User: The target is human Stonin-2 (STON2), and the binder is a nanobody.

Target sequence: EEEITVDVRDEFSGIVSKGDNQILQHHVLTRIHILSFLSGLAECRLGLNDILVKGNEIVLRQDIMPTTTTKWIKLHECRFHGCVDEDVFHNSRVILFNPLDACRFELMRFRTVFAEKTLPFTLRTATSVNGAEVEVQSWLRMSTGFSANRDPLTQVPCENVMIRYPVPSEWVKNFRRESVLGEKSLKAKVNRGASFGSTSVSGSEPVMRVTLGTAKYEHAFNSIVWRINRLPDKNSASGHPHCFFCHLELGSDREVPSRFANHVNVEFSMPTTSASKASVRSISVEDKTDVRKWVNYSAHYSYQVALGSIW

Starting nanobody: EVQLLESGGGEVQPGGSLRLSCAASGFTFSDHWISWYRQAPGKQREWVSLISEGGDTNYAESVKGRFTISRDNAKNTLYLQMSSLRAEDTAVYYCARDSDRPEWDYFDYWGQGTLVTVKP

Computed backbone of the complex, before any changes:
């Protein structure tokens, strides 16, 4: 019944361009957590795809973990829990540790980079301010290879997608006044038969419409939030965008913002994959046999789509 | 502007030694991983050696034990000490600043190269 679990979590952050969502800047923070149930004085070694050990690994066959990548990565700014022998790491790149028993803890963290060429989807956004009228439209398209009709057995979904449109403080005052009367204006409904851009706006009423998921104003974020449970969806076929539309009419011209916010926030998780291709190549537990060894990967993305002319 | 300038190449007899240098400017040298690459006539460029910002190193199997990479952060200079040279080491040698990409063969800036010729 002896067991060790290694959780590898990548946290992508960055800024992408407004049109094609090219990555303008980014970093990935990788955290590795351990949960172990090991009797006695357990001495463990963790082997990562660290390029500084490539070609020099000495690992028993029984300690090899299933291959998840052929790539080797650079580990920058490594930081360790106190149970790791840092002198051993700095001399030989071996992660040697005695884990805390039955207690999930962060073994180490390091910085790395995004290992793929493209993000799973693009988000194009257009805004307009005309007098007291404000419109926001977004078109979300799955990137090549992420459509609903392609090899679903190998495709890892984007889960709990959240697209946040920050609302200027002037709008919050006027927007809440208008929305108190219209909970209906905050309940965007999926209209699968509607053409892109939604039907006509009825003038003075706030309107929010989506073709997938839901949209509403969320005070916790001071934003209009478009939420999508899973991408791709069954309607994410090649060439078919998922759309968001919002129209507001402010009560006074003297409170009209000079522009909509200069960015949109995108956040989602991808289970069972890594953003950096960080990979556990080996796990050894000294003087023990029949230890069950588990490795879990996950990635969380949180980035901004620039709306200004950065590029 | 990022610049990398290699020097120290020349002709040498088999079994001989050379020391290559790469002078760096236009960036914070001590914060970057730097590599040596080489390209023999008519062949593809190949990786030779890598050194991290912290001084940790790795080498291609073909040069392991014969070449030593080092850096002097005070002088913003990368070195490659080559010994026991063979005819197959004849190539133009380049230093390259490692990119932010996870694959070690993605480099964003290259030097002009210095020629090493090992006489048969």
């Amino acid at each position: 019944e002896e067991e060790i679990t290694v959780d590898v979590r990548d946290e992508f952050s960055g800024i992408v361009s407004k049109g094609d969502n090219q990555i303008l800047q980014h970093h990935v923070l990788t955290r590795i957590h351990i949960l172990s149930f090991l009797s006695g004085l357990a001495e463990c070694r963790l082997g990562l795809n660290d390029i500084l050990v490539k070609g020099n690994e000495i690992v028993l066959r029984q300690d090899i973990m299933p291959t998840t990548t052929t790539k080797w990565i650079k580990l920058h700014e490594c930081r360790f829990h106190g149970c790791v022998d840092e002198d051993v790491f700095h001399n030989s790149r071996v992660i040697l540790f005695n884990p805390l028993d039955a207690c999930r803890f962060e073994l180490m963290r390091f910085r790395t980079v995004f290992a793929e060429k493209t993000l799973p989807f693009t988000l194009r956004t257009a805004t307009s301010v005309n007098g007291a009228e404000v419109e926001v439209q977004s078109w979300l398209r799955m990137s090549t290879g992420f459509s609903a009709n392609r090899d679903p057995l190998t495709q890892v979904p984007c889960e709990n997608v959240m697209i946040r449109y920050p609302v200027p403080s002037e709008w919050v005052k006027n927007f809440r006044r208008e929305s108190v009367l219209g909970e209906k204006s905050l309940k965007a409904k999926v209209n699968r038969g509607a053409s892109f851009g939604s039907t006509s706006v009825s003038g003075s009423e706030p309107v929010m419409r989506v073709t997938l998921g839901t949209a509403k104003y969320e005070h916790a974020f001071n934003s209009i939030v478009w939420r999508i449970n899973r991408l791709p969806d069954k309607n994410s076929a090649s060439g078919h965008p998922h759309c968001f539309f919002c129209h507001l009419e402010l009560g006074s011209d003297r409170e009209v913002p000079s522009r909509f916010a200069n960015h949109v926030n995108v956040e989602f998780s991808m289970p069972t994959t890594s953003a950096s291709k960080a990979s556990v190549r080996s796990i050894s537990v000294e003087d023990k046999t029949d230890v069950r060894k588990w490795v879990n990967y996950s990635a969380h993305y949180s980035y901004q789509v620039a709306l200004g002319s950065i590029w | 502007e990022v610049q990398l300038l290699e020097s120290g190449g020349g002709e040498v007899q088999p079994g001989g030694s050379l020391r290559l240098s790469c002078a760096a400017s236009g960036f914070t040298f001590s914060d970057h991983w730097i590599s040596w690459y080489r390209q023999a006539p008519g062949k593809q460029r190949e990786w030779v050696s890598l050194i991290s910002e912290g001084g940790d190193t790795n080498y291609a199997e073909s040069v392991k034990g014969r070449f030593t990479i080092s850096r002097d952060n005070a002088k913003n200079t990368l070195y490659l000490q080559m010994s026991s040279l063979r005819a197959e080491d004849t190539a133009v040698y380049y230093c390259a600043r490692d990119s932010d990409r996870p694959e070690w063969d993605y480099f964003d800036y290259w030097g002009q190269g210095t020629l090493v010729t090992v006489k048969p």

Where does the nanobody sit?

Model: All structures and binding outcomes here come from prediction, not measurement. Numbering is sequential along each chain, with no antibody scheme.

The site includes the target's helical I51 and L52 and nearby polar loops. In the binder's CDR1, W33 lies against target I51, L52, K74 and H76. In CDR2, L50 touches target I51, N58 hydrogen-bonds to the target backbone, and D56 forms a salt bridge with target R93. In CDR3, D98 pairs with target K74, P102 meets target V113, and W104 rests on target I51. Framework K64 hydrogen-bonds to target N56.

User: True or false: W33H would cost the binder some of its binding.

Model: True, predicted binding falls. The tryptophan spans four target residues, whereas with histidine the nanobody has no reliable placement. The smaller, more polar ring probably covers too little of that patch. The starting design remains the incumbent, meaning the best so far.

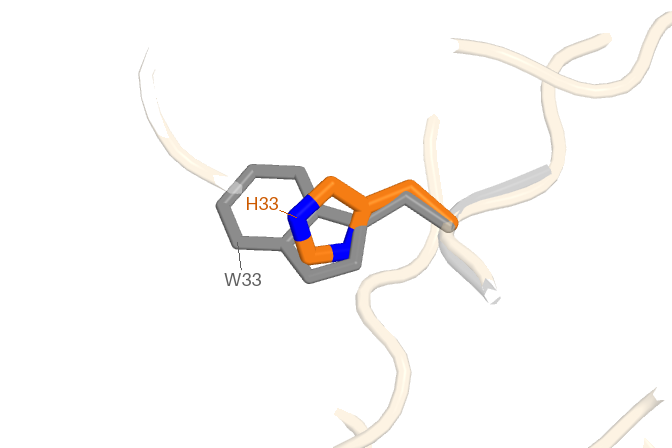
W33H is shown with the old binder laid onto the new pose, the old side chain gray and the new one orange, while target residues, wherever drawn, are blue. These views use one predicted model apiece and draw its polar contacts as dashes; the text follows the consensus of the predictions, so the two can differ.

User: Up, down, or flat: binding after W104L?

Model: Flat, as predicted. Binder W104 leans on target I51, while leucine finds no lasting partner. Binder L50 also loses I51, but the binder's S99 backbone bonds to target K74 and its R101 meets target H26. These gains may offset the losses. The incumbent keeps W104.

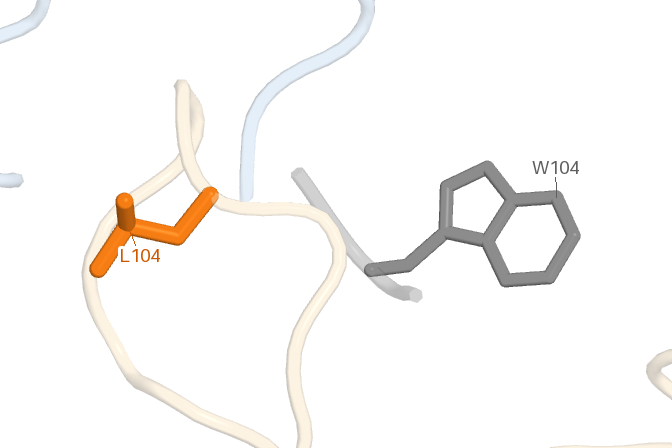
W104L is shown with the old binder laid onto the new pose.

User: Suppose someone swaps in W33Y. Is that an upgrade for binding?

Model: Yes, a large predicted upgrade. Tyrosine keeps all of tryptophan's packing partners, adds target L75 and hydrogen-bonds to its backbone. Binder E53 gains hydrogen bonds to target H76 and the E77 backbone, though binder D56 leaves target L52. The position seems to suit a ring broad enough to cover the nonpolar patch, tipped with a hydroxyl that reaches the loop backbone. W33Y is carried forward.

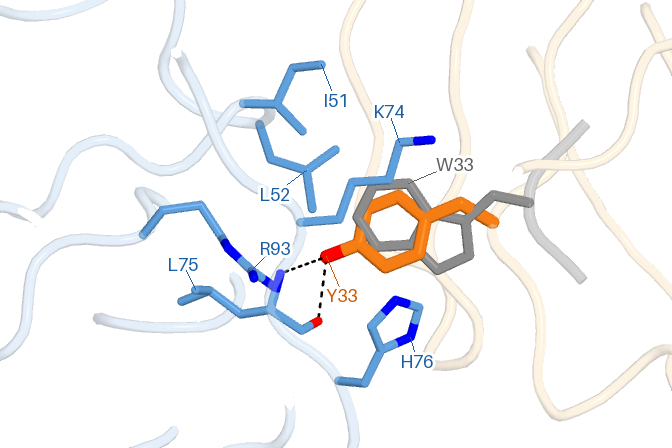
W33Y is shown among target I51, L52, K74, L75, H76 and R93.

User: With N58A, would the binder hold the target more firmly?

Model: No, it is expected to hold about as firmly. Binder N58 hydrogen-bonds to target N56 and the backbone of I51 and K54, and alanine keeps only its contact with L52. New bonds elsewhere may compensate: binder Y33 reaches target R93, and the backbones of binder S99 and P102 reach target K74 and K71, respectively. N58 stays.

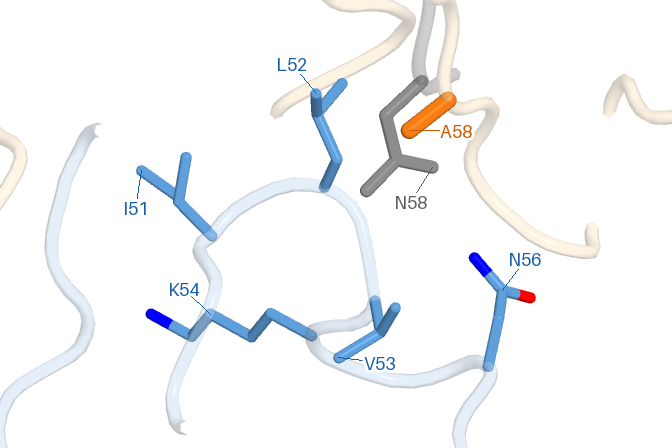
N58A is shown beside target I51, L52, V53, K54 and N56.

User: Does L50Y give better affinity than the incumbent has?

Model: No, far poorer predicted affinity. Binder L50 nestles against target I51 and L52, and with tyrosine there is no dependable pose. A long, rigid ring may not fit so close to the helix. The edit is dropped.

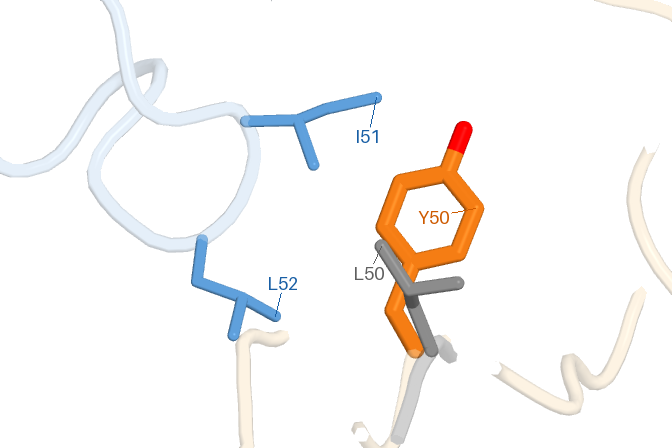
L50Y is shown with target I51 and L52.

User: True or false: L50V would weaken binding.

Model: True, modelled binding is weaker. Where leucine touches both target I51 and L52, valine only grazes L52. It is still nonpolar, but with one carbon fewer it probably falls short of the helix. The incumbent is unchanged.

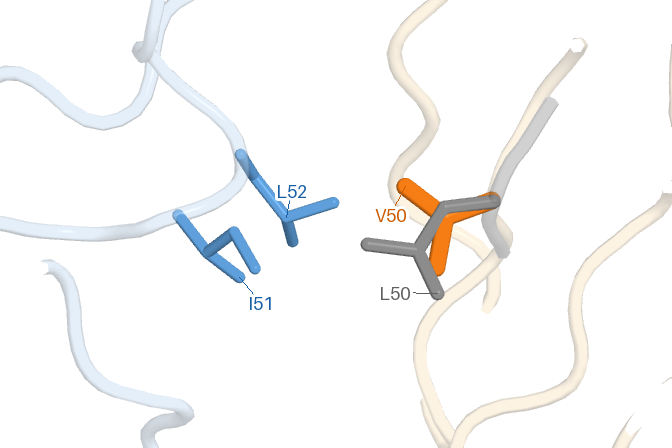
L50V is shown with target I51 and L52.

User: Up, down, or flat: binding after L50I?

Model: Up slightly, in the prediction. Isoleucine keeps leucine's contact with target I51 and gives up L52, so the contacts do not explain the gain. Taken with tyrosine and valine, it suggests that a side chain of leucine's size fits best, with branching a finer adjustment. L50I joins W33Y in the incumbent.

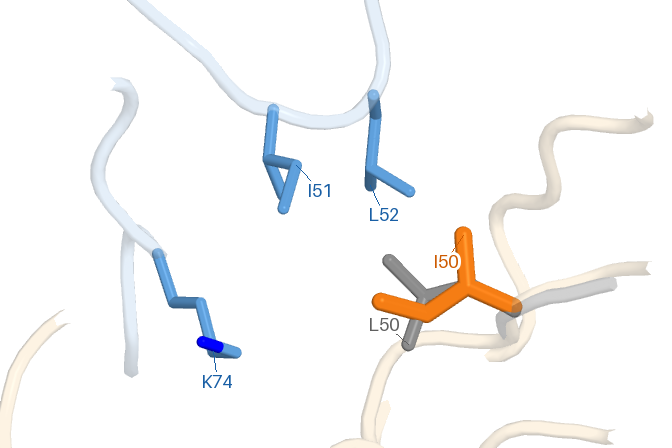
L50I is shown near target I51, L52 and K74.

User: Suppose R101D goes in. Would that be an upgrade?

Model: No, a predicted downgrade. Binder R101, in CDR3, hydrogen-bonds to the backbone of target E116, while aspartate makes no stable contact. Binder I50 also loses target I51, and binder E53 its bond to target H76, despite some new contacts elsewhere. Aspartate's side chain cannot donate arginine's hydrogen bond, and its negative charge may be unwelcome near E116. The edit is not kept.

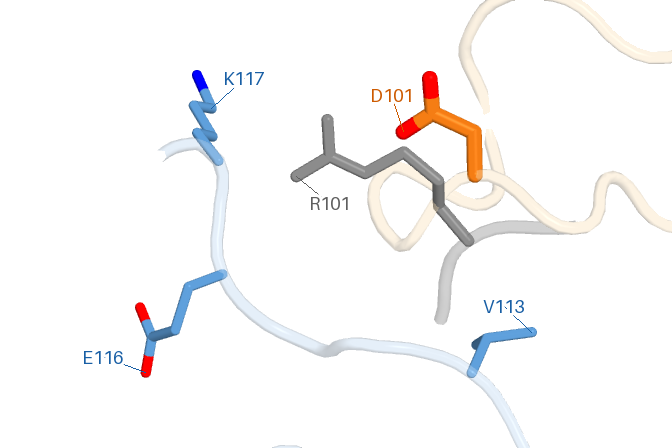
R101D is shown with target V113, E116 and K117.

User: With S52W, would the nanobody grip more firmly?

Model: No, its computed grip is far weaker. Binder S52, in CDR2, only brushes target L52, and tryptophan leaves the nanobody without a trustworthy placement. The likely cause is crowding, since a lightly touching residue need not have spare room around it. S52 stays.

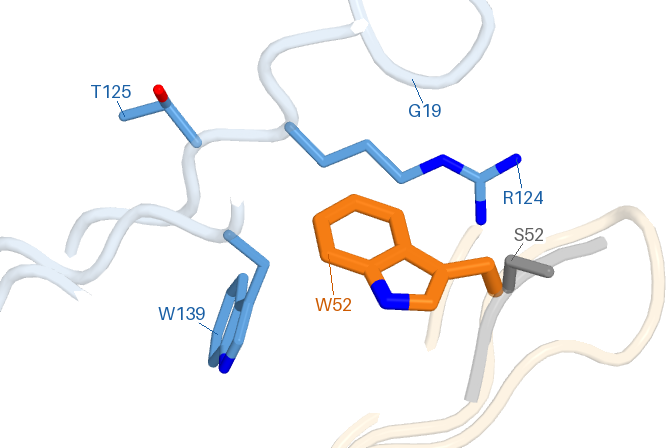
S52W is shown with target G19, R124, T125 and W139, the old binder laid onto the new pose.

User: Does R101I improve on the incumbent's affinity?

Model: No, predicted affinity is about equal. Isoleucine loses the bond to the target's E116 backbone and finds no steady replacement. Elsewhere, binder D56, D98 and F107 gain contacts with target R93, H76 and K74, respectively. Since isoleucine and aspartate both lose that bond, aspartate's penalty may owe more to its charge. The incumbent stands.

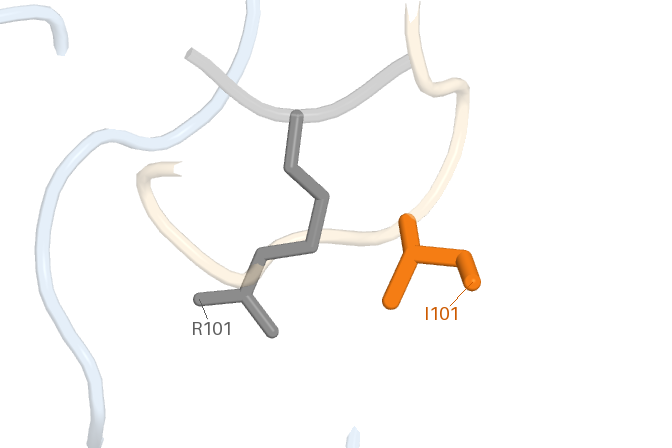
R101I is shown with the old binder laid onto the new pose.

User: True or false: R101H would cost the binder some binding.

Model: False; it gains predicted binding. Histidine trades arginine's bond to the target's E116 backbone for one to the A115 backbone, and also lies against A115. Binder D100 gains a hydrogen bond to target H76 and binder E103 a salt bridge with target K71, although binder I50 loses target I51. A compact ring that both packs and hydrogen-bonds may seat CDR3 better. The incumbent becomes W33Y+L50I+R101H.

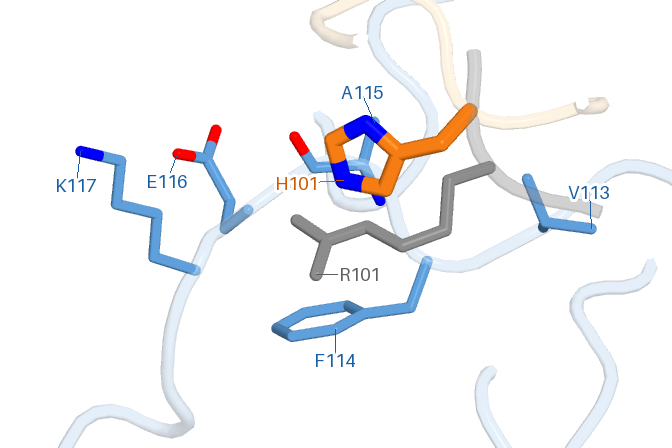
R101H is shown beside target V113, F114, A115, E116 and K117.

User: Up, down, or flat: binding after D98Q?

Model: Down, by a large predicted margin. Like aspartate, glutamine rests against target K74, and its backbone even adds a hydrogen bond to it. The losses lie farther off: binder N58 loses its bonds to the target's I51 and K54 backbone, and binder K64 its bond to target N56. The longer, neutral side chain may shift the whole nanobody and weaken its attraction to the lysine. D98 stays.

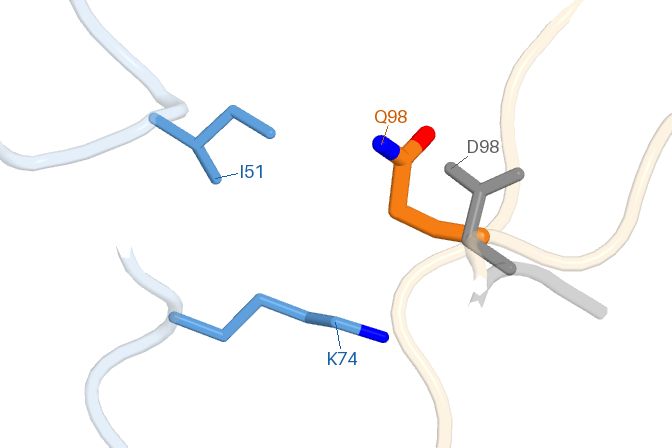
D98Q is shown with target I51 and K74.

User: Suppose someone swaps in E103N. Is that an upgrade?

Model: No, a computed downgrade. Binder E103, in CDR3, forms salt bridges with target K71 and K277. Asparagine hydrogen-bonds to target K71 and the A115 backbone, but these neutral contacts apparently cannot replace the charge pairs. Binder E53 and D100 also lose their bonds to target H76. The edit is set aside.

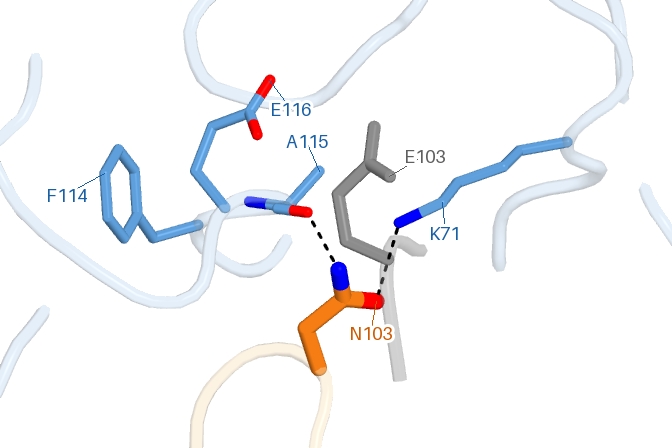
E103N is shown with target K71, F114, A115 and E116, the old binder laid onto the new pose.

User: With E103Q, would the binder hold on more firmly?

Model: No, less firmly, according to the prediction. Glutamine loses both salt bridges and touches target Q22 instead, while binder S99 and D100 lose their bonds to target K74 and H76. Glutamine is nearly glutamate's shape, so this trial and the asparagine one together point to the missing charge. E103 stays.

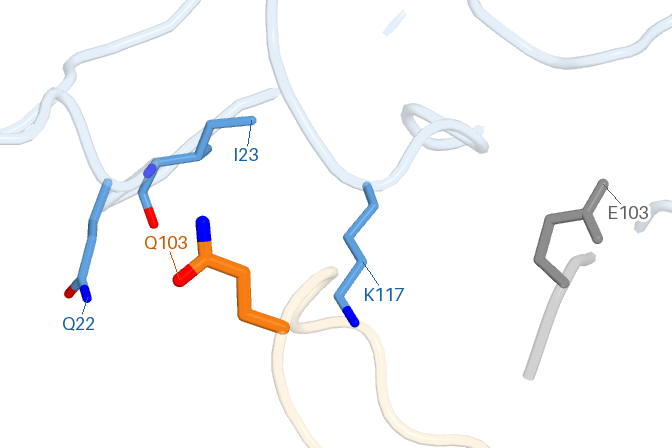
E103Q is shown with target Q22, I23 and K117, the old binder laid onto the new pose.

User: Which design ranks best overall?

Model: W33Y+L50I+R101H ranks far above the start in predicted binding, with moderate confidence in its modelled interface.

Its sequence: EVQLLESGGGEVQPGGSLRLSCAASGFTFSDHYISWYRQAPGKQREWVSIISEGGDTNYAESVKGRFTISRDNAKNTLYLQMSSLRAEDTAVYYCARDSDHPEWDYFDYWGQGTLVTVKP

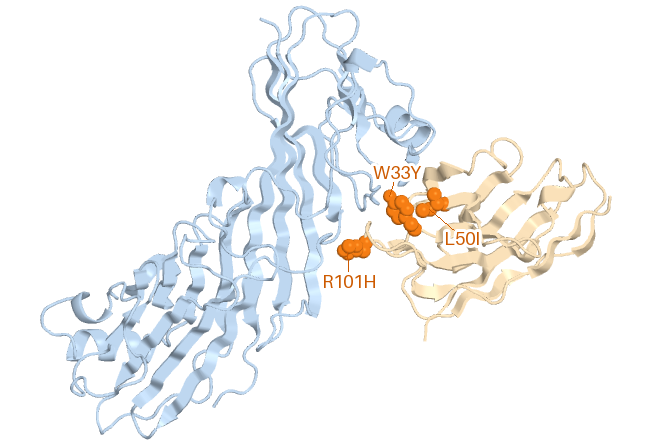
The whole final complex is shown with the target pale blue, the binder pale orange and the side chains of W33Y+L50I+R101H as orange spheres.

User: What does this target want from a binder?

Model: The predictions favor tyrosine at binder position 33, covering target I51, L52, K74 and H76 while bonding to the L75 backbone. Nearby, they favor a medium aliphatic residue at 50, with isoleucine narrowly ahead of leucine, and small serine over tryptophan at 52.

In CDR3, they favor aspartate at 98 beside target K74, histidine at 101 against target A115, and glutamate at 103 paired with target K71 and K277. Binder E53, D56 and D100 add polar contacts, though no trial tests them directly. Positions 58 and 104 each tolerate the one replacement tried.

The predictions argue against histidine at 33, valine at 50, bulky rings at 50 or 52, aspartate at 101, and neutral amides in place of the acids at 98 and 103.